A tyrosine, presented on a helix among leucines and charged side chains, is the most distinctive residue of the site examined here on the HTH-type transcriptional regulator RutR. The binder was a 79-residue miniprotein with two helices joined by a loop. All structures and binding outcomes described below came from prediction rather than measurement.

Target sequence: MPLQLYDKEKILDACFDVFSRHGYVNTSTTMLAEAAGISKALIFHHFKSKKELYLSVLDRCIEKGRIEMGFDTLLEHQDFFEAKEKFSVIKFHYYKKNSGLMRIMQEAFYATPDELKMEIQDKYGVLLANNEKEWKRLFKKVPLRKGVDREQAFRLVMLTLDYFDDKFLLELDNNHDLEEAYLRNFLEERKNFLSMIRFGIEKQKEELS

Starting binder: MRRRRRRRRRRRRRSRLFRFMKRILRELIEVLKELIKNMDPKGPDPEHREEVEEFREQLNKILEYLKKMLKQVEKEEKK

Predicted structure:
Amino acid sequence: MPLQLYDKEKILDACFDVFSRHGYVNTSTTMLAEAAGISKALIFHHFKSKKELYLSVLDRCIEKGRIEMGFDTLLEHQDFFEAKEKFSVIKFHYYKKNSGLMRIMQEAFYATPDELKMEIQDKYGVLLANNEKEWKRLFKKVPLRKGVDREQAFRLVMLTLDYFDDKFLLELDNNHDLEEAYLRNFLEERKNFLSMIRFGIEKQKEELS
Amino acid sequence: MRRRRRRRRRRRRRSRLFRFMKRILRELIEVLKELIKNMDPKGPDPEHREEVEEFREQLNKILEYLKKMLKQVEKEEKK
Repeated sequence: MPLQLYDKEKILDACFDVFSRHGYVNTSTTMLAEAAGISKALIFHHFKSKKELYLSVLDRCIEKGRIEMGFDTLLEHQDFFEAKEKFSVIKFHYYKKNSGLMRIMQEAFYATPDELKMEIQDKYGVLLANNEKEWKRLFKKVPLRKGVDREQAFRLVMLTLDYFDDKFLLELDNNHDLEEAYLRNFLEERKNFLSMIRFGIEKQKEELS
Repeated sequence: MRRRRRRRRRRRRRSRLFRFMKRILRELIEVLKELIKNMDPKGPDPEHREEVEEFREQLNKILEYLKKMLKQVEKEEKK
């Protein structure tokens, strides 16, 4: 019994490595069994399917990222843009050191394989919706210029942030050992682009007084 | 053999990322177009007309920048 618990963790570690390098679609149960050093029959005993194995790996990625980035405390901030900036600095530094985790997270939630879409929505849809609700709640406090639709402004901001997430992942795929100078320049480019959008949608300080 | 598999994996991930970046940029363009359309420089407050027109022009500059970014992403994808 104790050996089976450790075996599950070792199996998940090996499967994480395989999924992060090959992606879900291009990973076979043979590849997973070989990486884990066990038979296909034993994988089915523990995880039932390739889908369930992937979701178990994804669960570990989500939990590890949450704990190690301290994500839970960031949503207690009162200022949307300050919270997003703080989270982004922590997130990109973390992803630079944990590129496999970022690749799996991006695949699961932003480039979801068709055969996983129902399972991802079923298992994580409420979590993702609640996270978005919390960000929308903070965004309601952002003072917008007269005539700016709040839902469209929120969508514009969130899409911009999604674009930069994908851009970062593209560079990680091109260069596994990103320099700190690249990360600094990337964060500055992101901040500058977001500042242009903010200037267009936010009330100026003069307007607030 | 391992070199070919690693190169093929990289190309597939690259292609997916470019598809999503293009999709996001296209959606950004459409959201921004709608935002600009909903701004009324001739609204009920004439004191702010010049200010609204300036901000609308700023958003139009961002829109043109997004269009350039989309073209650049399309160019980079072909490399």

In the starting model, binder Met21, Ile24, Leu25 and Met69 surrounded this tyrosine, target Tyr163. The first helix ran from target His22 past Leu170 and Leu156 to Gln152, and the second lay along target Phe193 to Gly200. Each variant was made from, and compared with, the best design so far, termed the reference.

## Variant 1: both helices

Our calculations indicated that R9L, H48D, Y65E and K78A together favored complex formation. In the first helix, Leu9 kept the contact with target His22 and added Asn26. In the second, Asp48 formed a salt bridge with target Lys146, where histidine had found no steady partner. Glu65 gave up most of the tyrosine's packing on target Phe193, and position 78 stayed out of contact. The new salt bridge plausibly helped, although it was not tested alone. This variant became the reference.

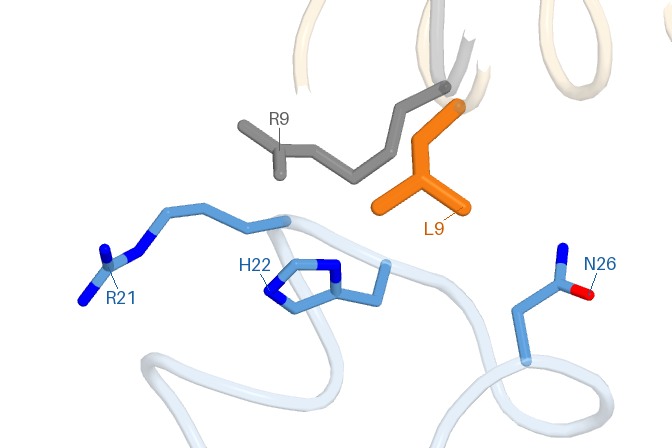
R9L near target Arg21, His22 and Asn26, with the old side chain in gray, the new one in orange and target residues in blue. Dashes in these pictures mark polar contacts in a single prediction; the description keeps to bonds found in a majority of the models.

## Variant 2: positions 14 and 48

Our model estimated that R14M with D48Y greatly diminished binding, and the pair was discarded. Binder Arg14 had rested on target Leu170, and Asp48 had paired with target Lys146. Tyrosine cannot supply that negative charge, but without a reliable model of the complex, the cause remained uncertain.

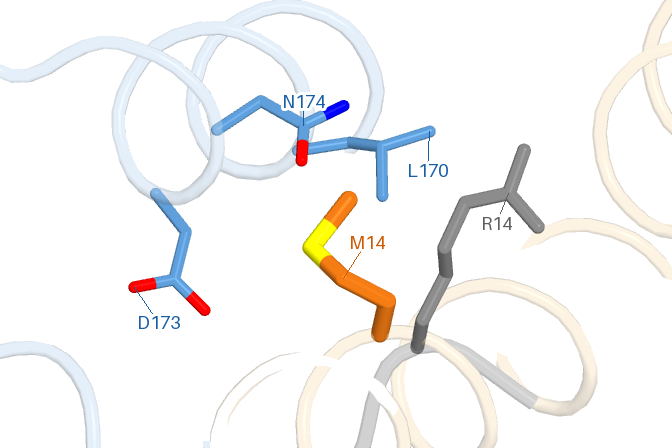
R14M near target Leu170, Asp173 and Asn174.

## Variant 3: positions 9, 18 and 55

Relative to the reference, L9F, F18M and F55E were predicted to bind far worse and were dropped. No dependable pose emerged. In the reference, binder Leu9 met target His22 and Asn26, Phe18 covered target Leu170, and Phe55 lay against target Arg145. Glutamate might seem a natural partner for arginine, but it may have sacrificed useful nonpolar packing.

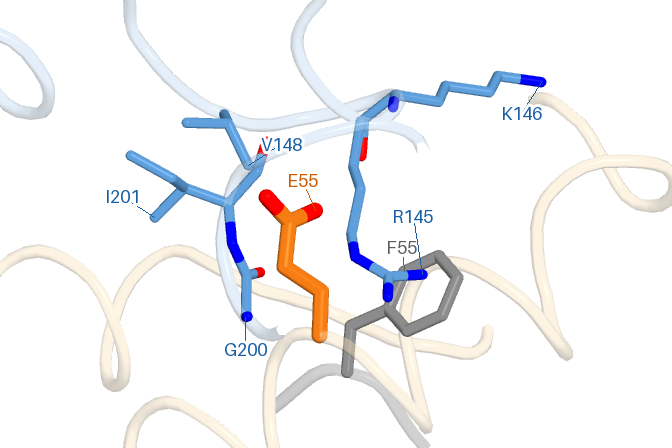
F55E, overlaid on the earlier design's pose, near target Arg145, Val148 and Gly200.

## Variant 4: around the end of the first helix

In the E34F, L35N and M39F variant, predicted binding was much weaker, so the reference stood. Binder Leu35 had packed against target Val148 and Gln152, whereas Glu34 and the loop residue Met39 only grazed the target. The variant could not be placed with confidence, but a polar asparagine would be a poor substitute for leucine beside a valine.

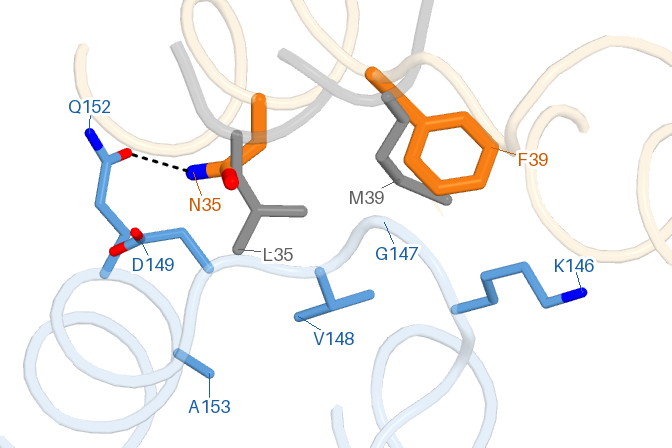
L35N and M39F near target Gly147, Val148 and Gln152.

## Variant 5: positions 27, 55, 58 and 69

The replacements E27Y, F55Y, Q58G and M69F brought a steep decline in predicted binding, with no credible pose, and were rejected. Binder Glu27 had formed a salt bridge with target Arg155. On the second helix, Phe55 had touched target Arg145, Gln58 target Phe199, and Met69 target Tyr163 and Phe193. Lost charge pairing, added bulk and a helix-destabilizing glycine were all possible causes.

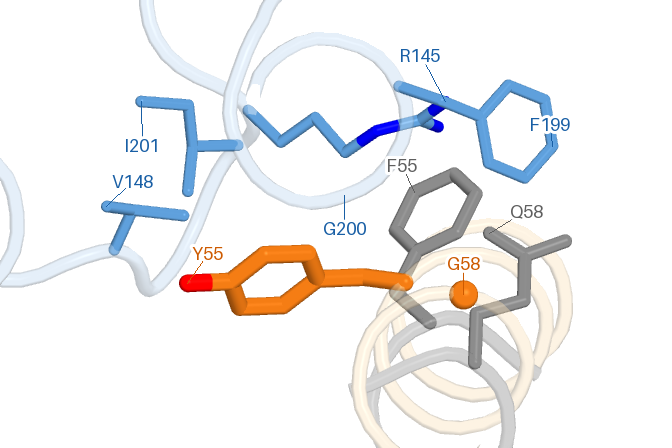
F55Y and Q58G near target Arg145, Phe199 and Gly200.

## Variant 6: positions 14 and 25

Our calculations indicated that R14I with L25A strongly disfavored complex formation, and neither was kept. These first-helix positions had contacted target Leu170 and Tyr163, respectively. Alanine would leave the tyrosine less covered, though the uncertain pose and the second loss of Arg14 prevented a firm assignment.

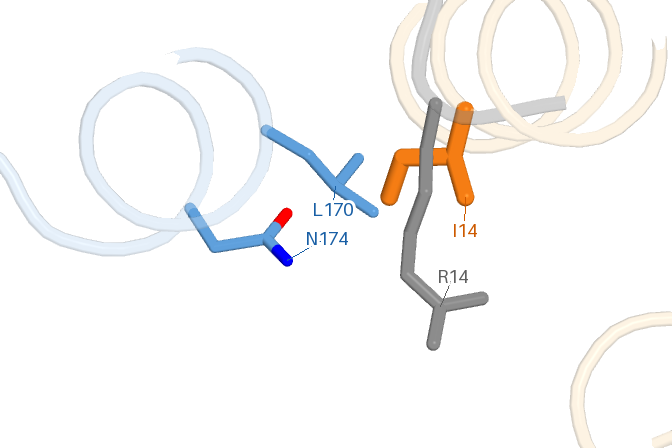
R14I near target Leu170 and Asn174.

## Variant 7: positions 13 and 27

Our model estimated that R13E with E27D diminished binding, leaving the reference unchanged. Binder Arg13 had donated a hydrogen bond to the backbone of target Arg21, despite lying close to the like-charged Arg103. Glutamate would relieve that repulsion but lose the donor, while the shorter Asp27 might not reach target Arg155. The pose was too uncertain to confirm either idea.

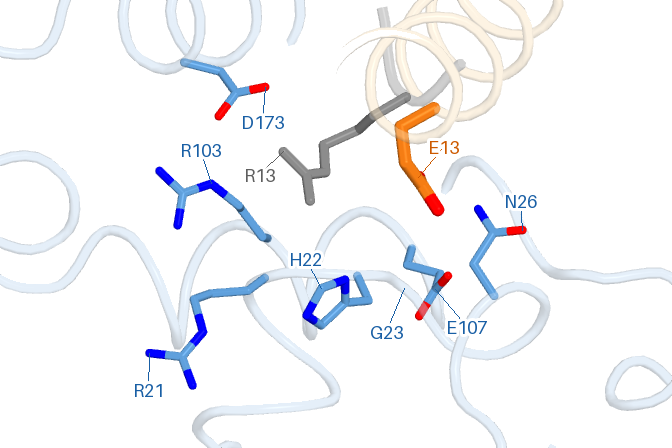
R13E near target Arg21, Arg103 and Asp173.

## Variant 8: positions 16, 39 and 66

Relative to the reference, R16H, M39W and L66M probably bound about equally well and were not adopted. In the binder's loop, Trp39 packed on target Gly147 and Val148 and hydrogen-bonded to the backbone of Lys146 and Gly147. His16 lost a marginal contact with target Glu107, and Met66 met target Phe193 as leucine had. The contacts did not explain why the closer loop packing brought no net gain.

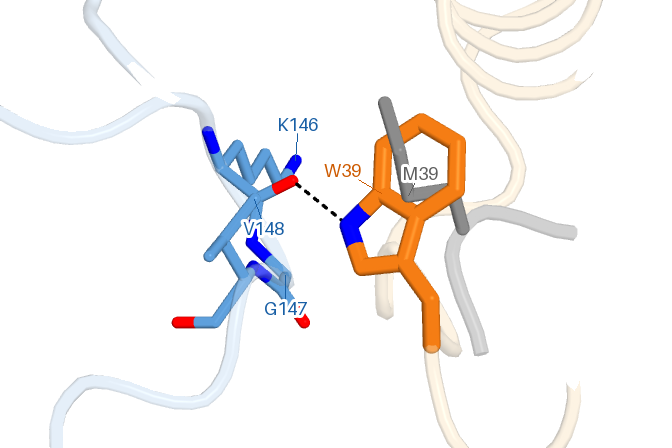
M39W near target Lys146, Gly147 and Val148.

## Variant 9: positions 14, 17, 21 and 69

With R14F, L17F, M21H and M69F, the modelled association was far weaker, and the set was abandoned. Binder Arg14 and Leu17 had packed on target Leu170, Met21 had reached between target Tyr163, Asp166, Lys167 and Leu170, and Met69 had adjoined Tyr163. No trustworthy pose was found. Rigid rings may have crowded a surface previously fitted by more adaptable chains.

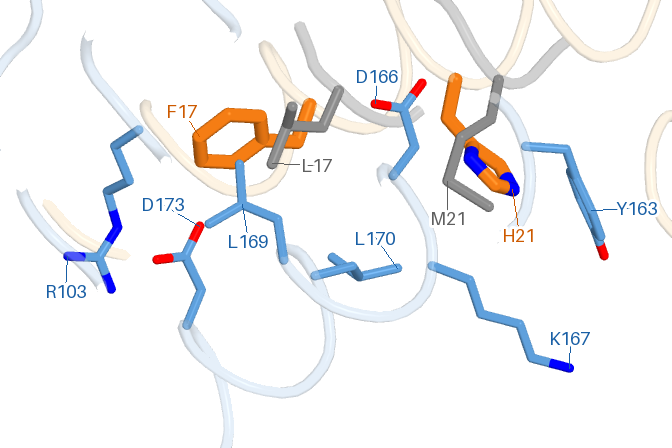
M21H and L17F near target Tyr163, Asp166, Lys167 and Leu170.

## Variant 10: positions 20 and 39

The replacements F20Y and M39F produced a large improvement in predicted binding and defined a new reference. Phe39 lay against target Gly147 and Val148, which methionine had only brushed, while Tyr20 kept target Ala111 but lost Tyr110. Binder Phe55 gained target Val148 and Gly200, and Gln58 hydrogen-bonded to the backbone of target Met196, although Asn38 lost its bond to target Gln152. Firmer loop packing may have contributed, but M39F had also been present in variant 4 and so did not guarantee a gain.

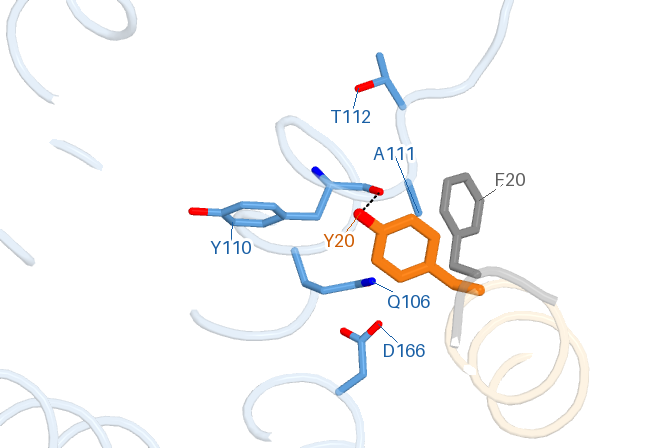
F20Y near target Tyr110, Ala111 and Asp166.

## Variant 11: positions 25 and 38

Our calculations indicated that L25I with N38F strongly disfavored complex formation, so both were set aside. Binder Leu25 had packed on target Tyr163, and Asn38 had lain at the edge of contact with target Gly147 and Gln152. Altered branching beside the tyrosine or excess bulk at the helix end could have been responsible, but no convincing pose was available to decide.

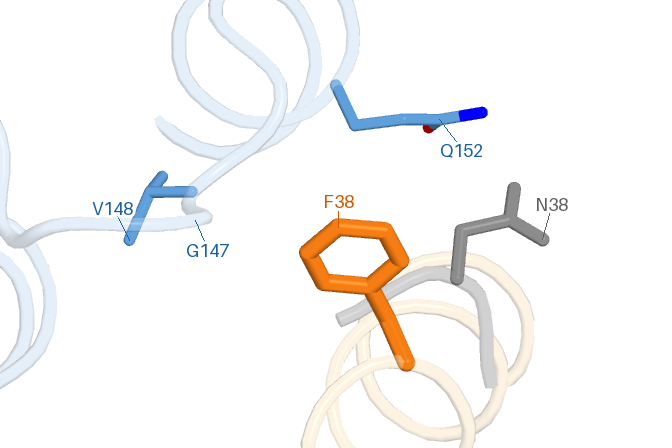
N38F near target Gly147, Val148 and Gln152.

## Variant 12: positions 24 and 28

Our model estimated that I24K with L28I boosted binding, and both were carried forward. Midway along the first helix, Lys24 preserved the packing on target Leu159, Asp162 and Tyr163. Its hydrocarbon stem and positive tip plausibly suited this partly acidic surface, although no salt bridge was seen in this model. Ile28 retained target Leu159 and Thr160 but released Leu156, and binder Glu27 no longer packed on target Arg155.

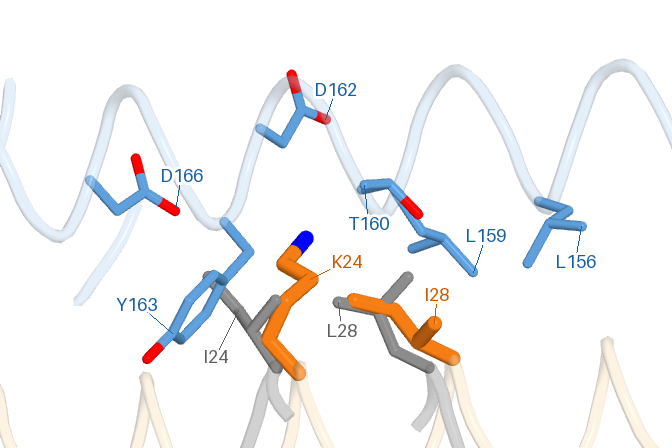
I24K and L28I near target Leu159, Thr160, Asp162 and Tyr163.

## Variant 13: positions 2, 35 and 62

Relative to the reference, R2T, L35M and I62V probably bound about the same and were not retained. Position 2 remained clear of the target. Met35 added target Leu156 to Gln152 and Ala153, and Val62 added target Phe193 to Met196 and Ile197, while binder Ile28 lost target Thr160. Both interface positions appeared to tolerate a similar hydrophobic side chain.

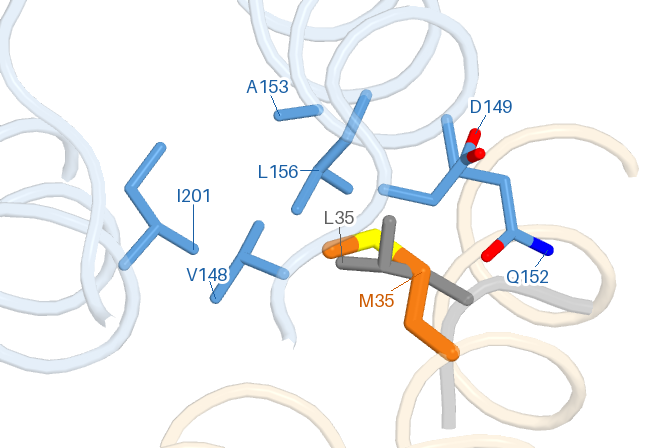
L35M near target Gln152, Ala153 and Leu156.

## Variant 14: positions 28 and 41

In the I28L and P41Y variant, predicted binding was much weaker, and the reference was kept. Leu28 regained target Leu156, but Tyr41 lost the proline's faint contact with target Lys146 and Gly147. Binder Met21 also left target Leu170, and Leu59 left target Gly200. Since leucine had served at position 28 in earlier references, losing the loop's rigid proline was the likelier cause, though this was not isolated.

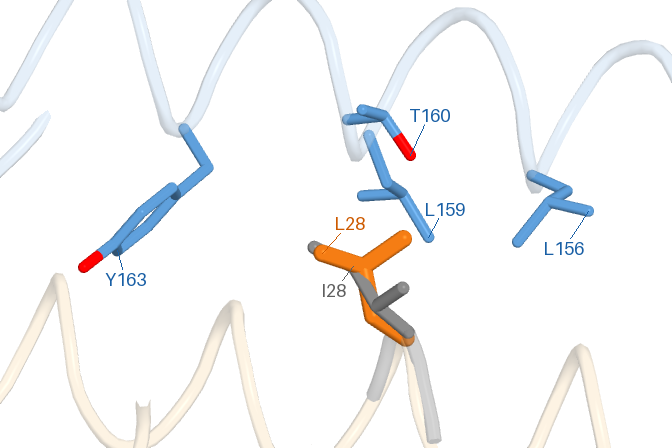
I28L near target Leu156, Leu159 and Thr160.

## Variant 15: positions 20, 55 and 69

The replacements Y20S, F55I and M69L improved predicted binding and entered the reference. Ser20 exchanged packing on target Tyr110 for a hydrogen bond to Asp166. Binder Lys24 now formed a salt bridge with the same aspartate, and Leu17 packed against it, perhaps because the smaller serine made room. Ile55 met target Arg145 instead of Val148 and Gly200, while Leu69 maintained the contacts with target Tyr163 and Phe193. The polar pairing may have outweighed the loss of the bond between binder Gln58 and target Met196.

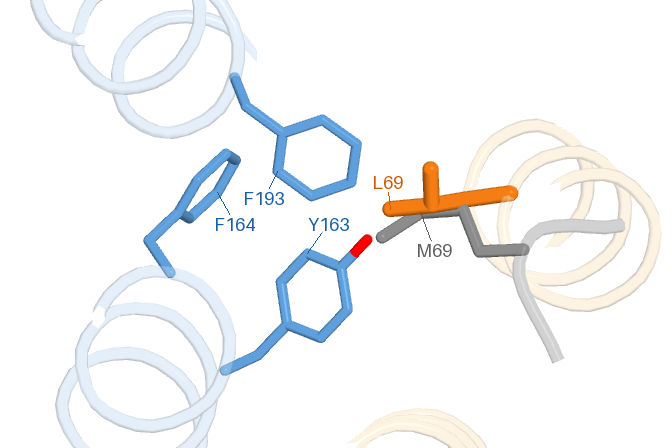
M69L near target Tyr163, Phe164 and Phe193.

## Variant 16: positions 17 and 31

Our calculations indicated that L17I with V31I was roughly neutral toward complex formation, and the pair was not taken forward. Ile17 still met target Asp166, Leu169 and Leu170, and Ile31 still met target Gln152, Arg155 and Leu156. These conservative first-helix replacements thus found no new partners, while binder Arg14 and Lys24 lost target Leu170 and Tyr163, respectively.

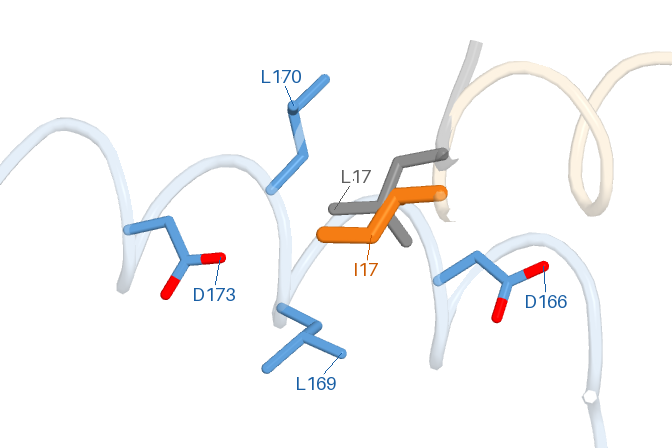
L17I near target Asp166, Leu169 and Leu170.

## Variant 17: positions 13, 43 and 51

Our model estimated that R13I, G43K and E51M left binding essentially unchanged, so the reference remained. Ile13 packed on target Gln106, giving up the hydrogen bond to Arg21 and the salt bridge with Asp173 but escaping the charge of Arg103. Met51 likewise removed a like-charge approach to target Glu207, and Lys43 in the loop found no partner. Relieved repulsion may have offset the lost bonds.

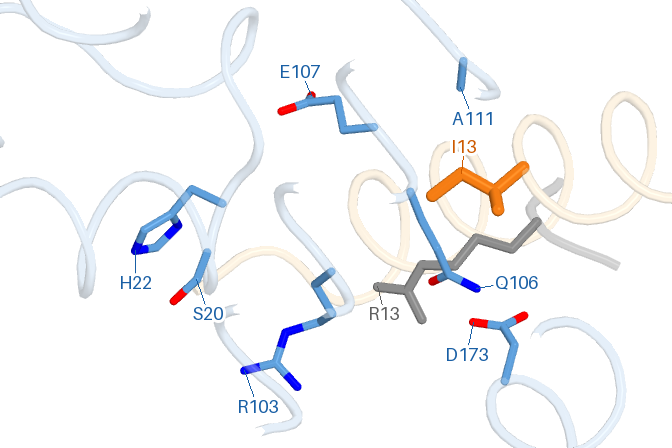
R13I near target Arg103, Gln106 and Asp173.

## The final design and the preferences of the site

Variant 15 was the best design overall, with a confidently modelled interface and far better predicted binding than the start. It carried R9L, F20S, I24K, L28I, M39F, H48D, F55I, Y65E, M69L and K78A.

Final binder: MRRRRRRRLRRRRRSRLFRSMKRKLREIIEVLKELIKNFDPKGPDPEDREEVEEIREQLNKILEELKKLLKQVEKEEAK

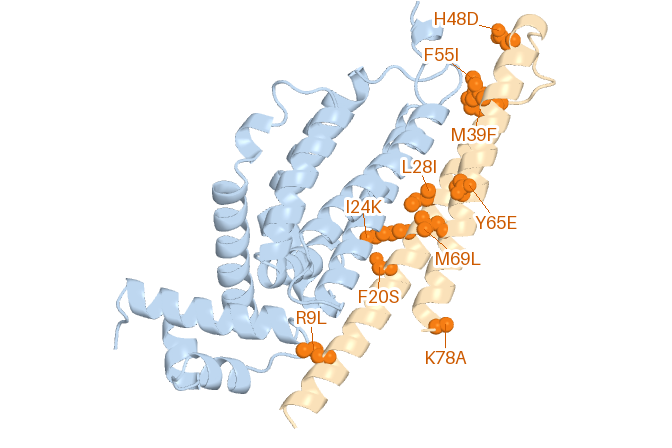
The final complex, with the target in pale blue, the binder in pale orange and side chains that differ from the start as orange spheres.

The predictions favored a largely aliphatic binding face. Binder Met21, Leu25 and Leu69 enclosed target Tyr163, while Leu17 and Phe18 covered target Leu170. Medium-sized hydrophobic residues at positions 28, 31 and 35 followed the target from Thr160 to Val148, and those at 62 and 66 covered target Phe193 to Ile197. Around this core, the predictions favored a small hydrogen-bonding residue at 20 and lysine at 24 facing target Asp166, phenylalanine at 39 against target Gly147 and Val148, and aspartate at 48 opposite target Lys146.

Because replacements were always combined, the warnings remain tentative. The predictions disfavored variants that replaced binder Arg14, Leu25, Glu27 or Pro41, introduced rings at 17, 21 or 69, or placed polar groups at 35 or 55. They favored keeping the nonpolar core closely fitted and matching the target's charges along its edges.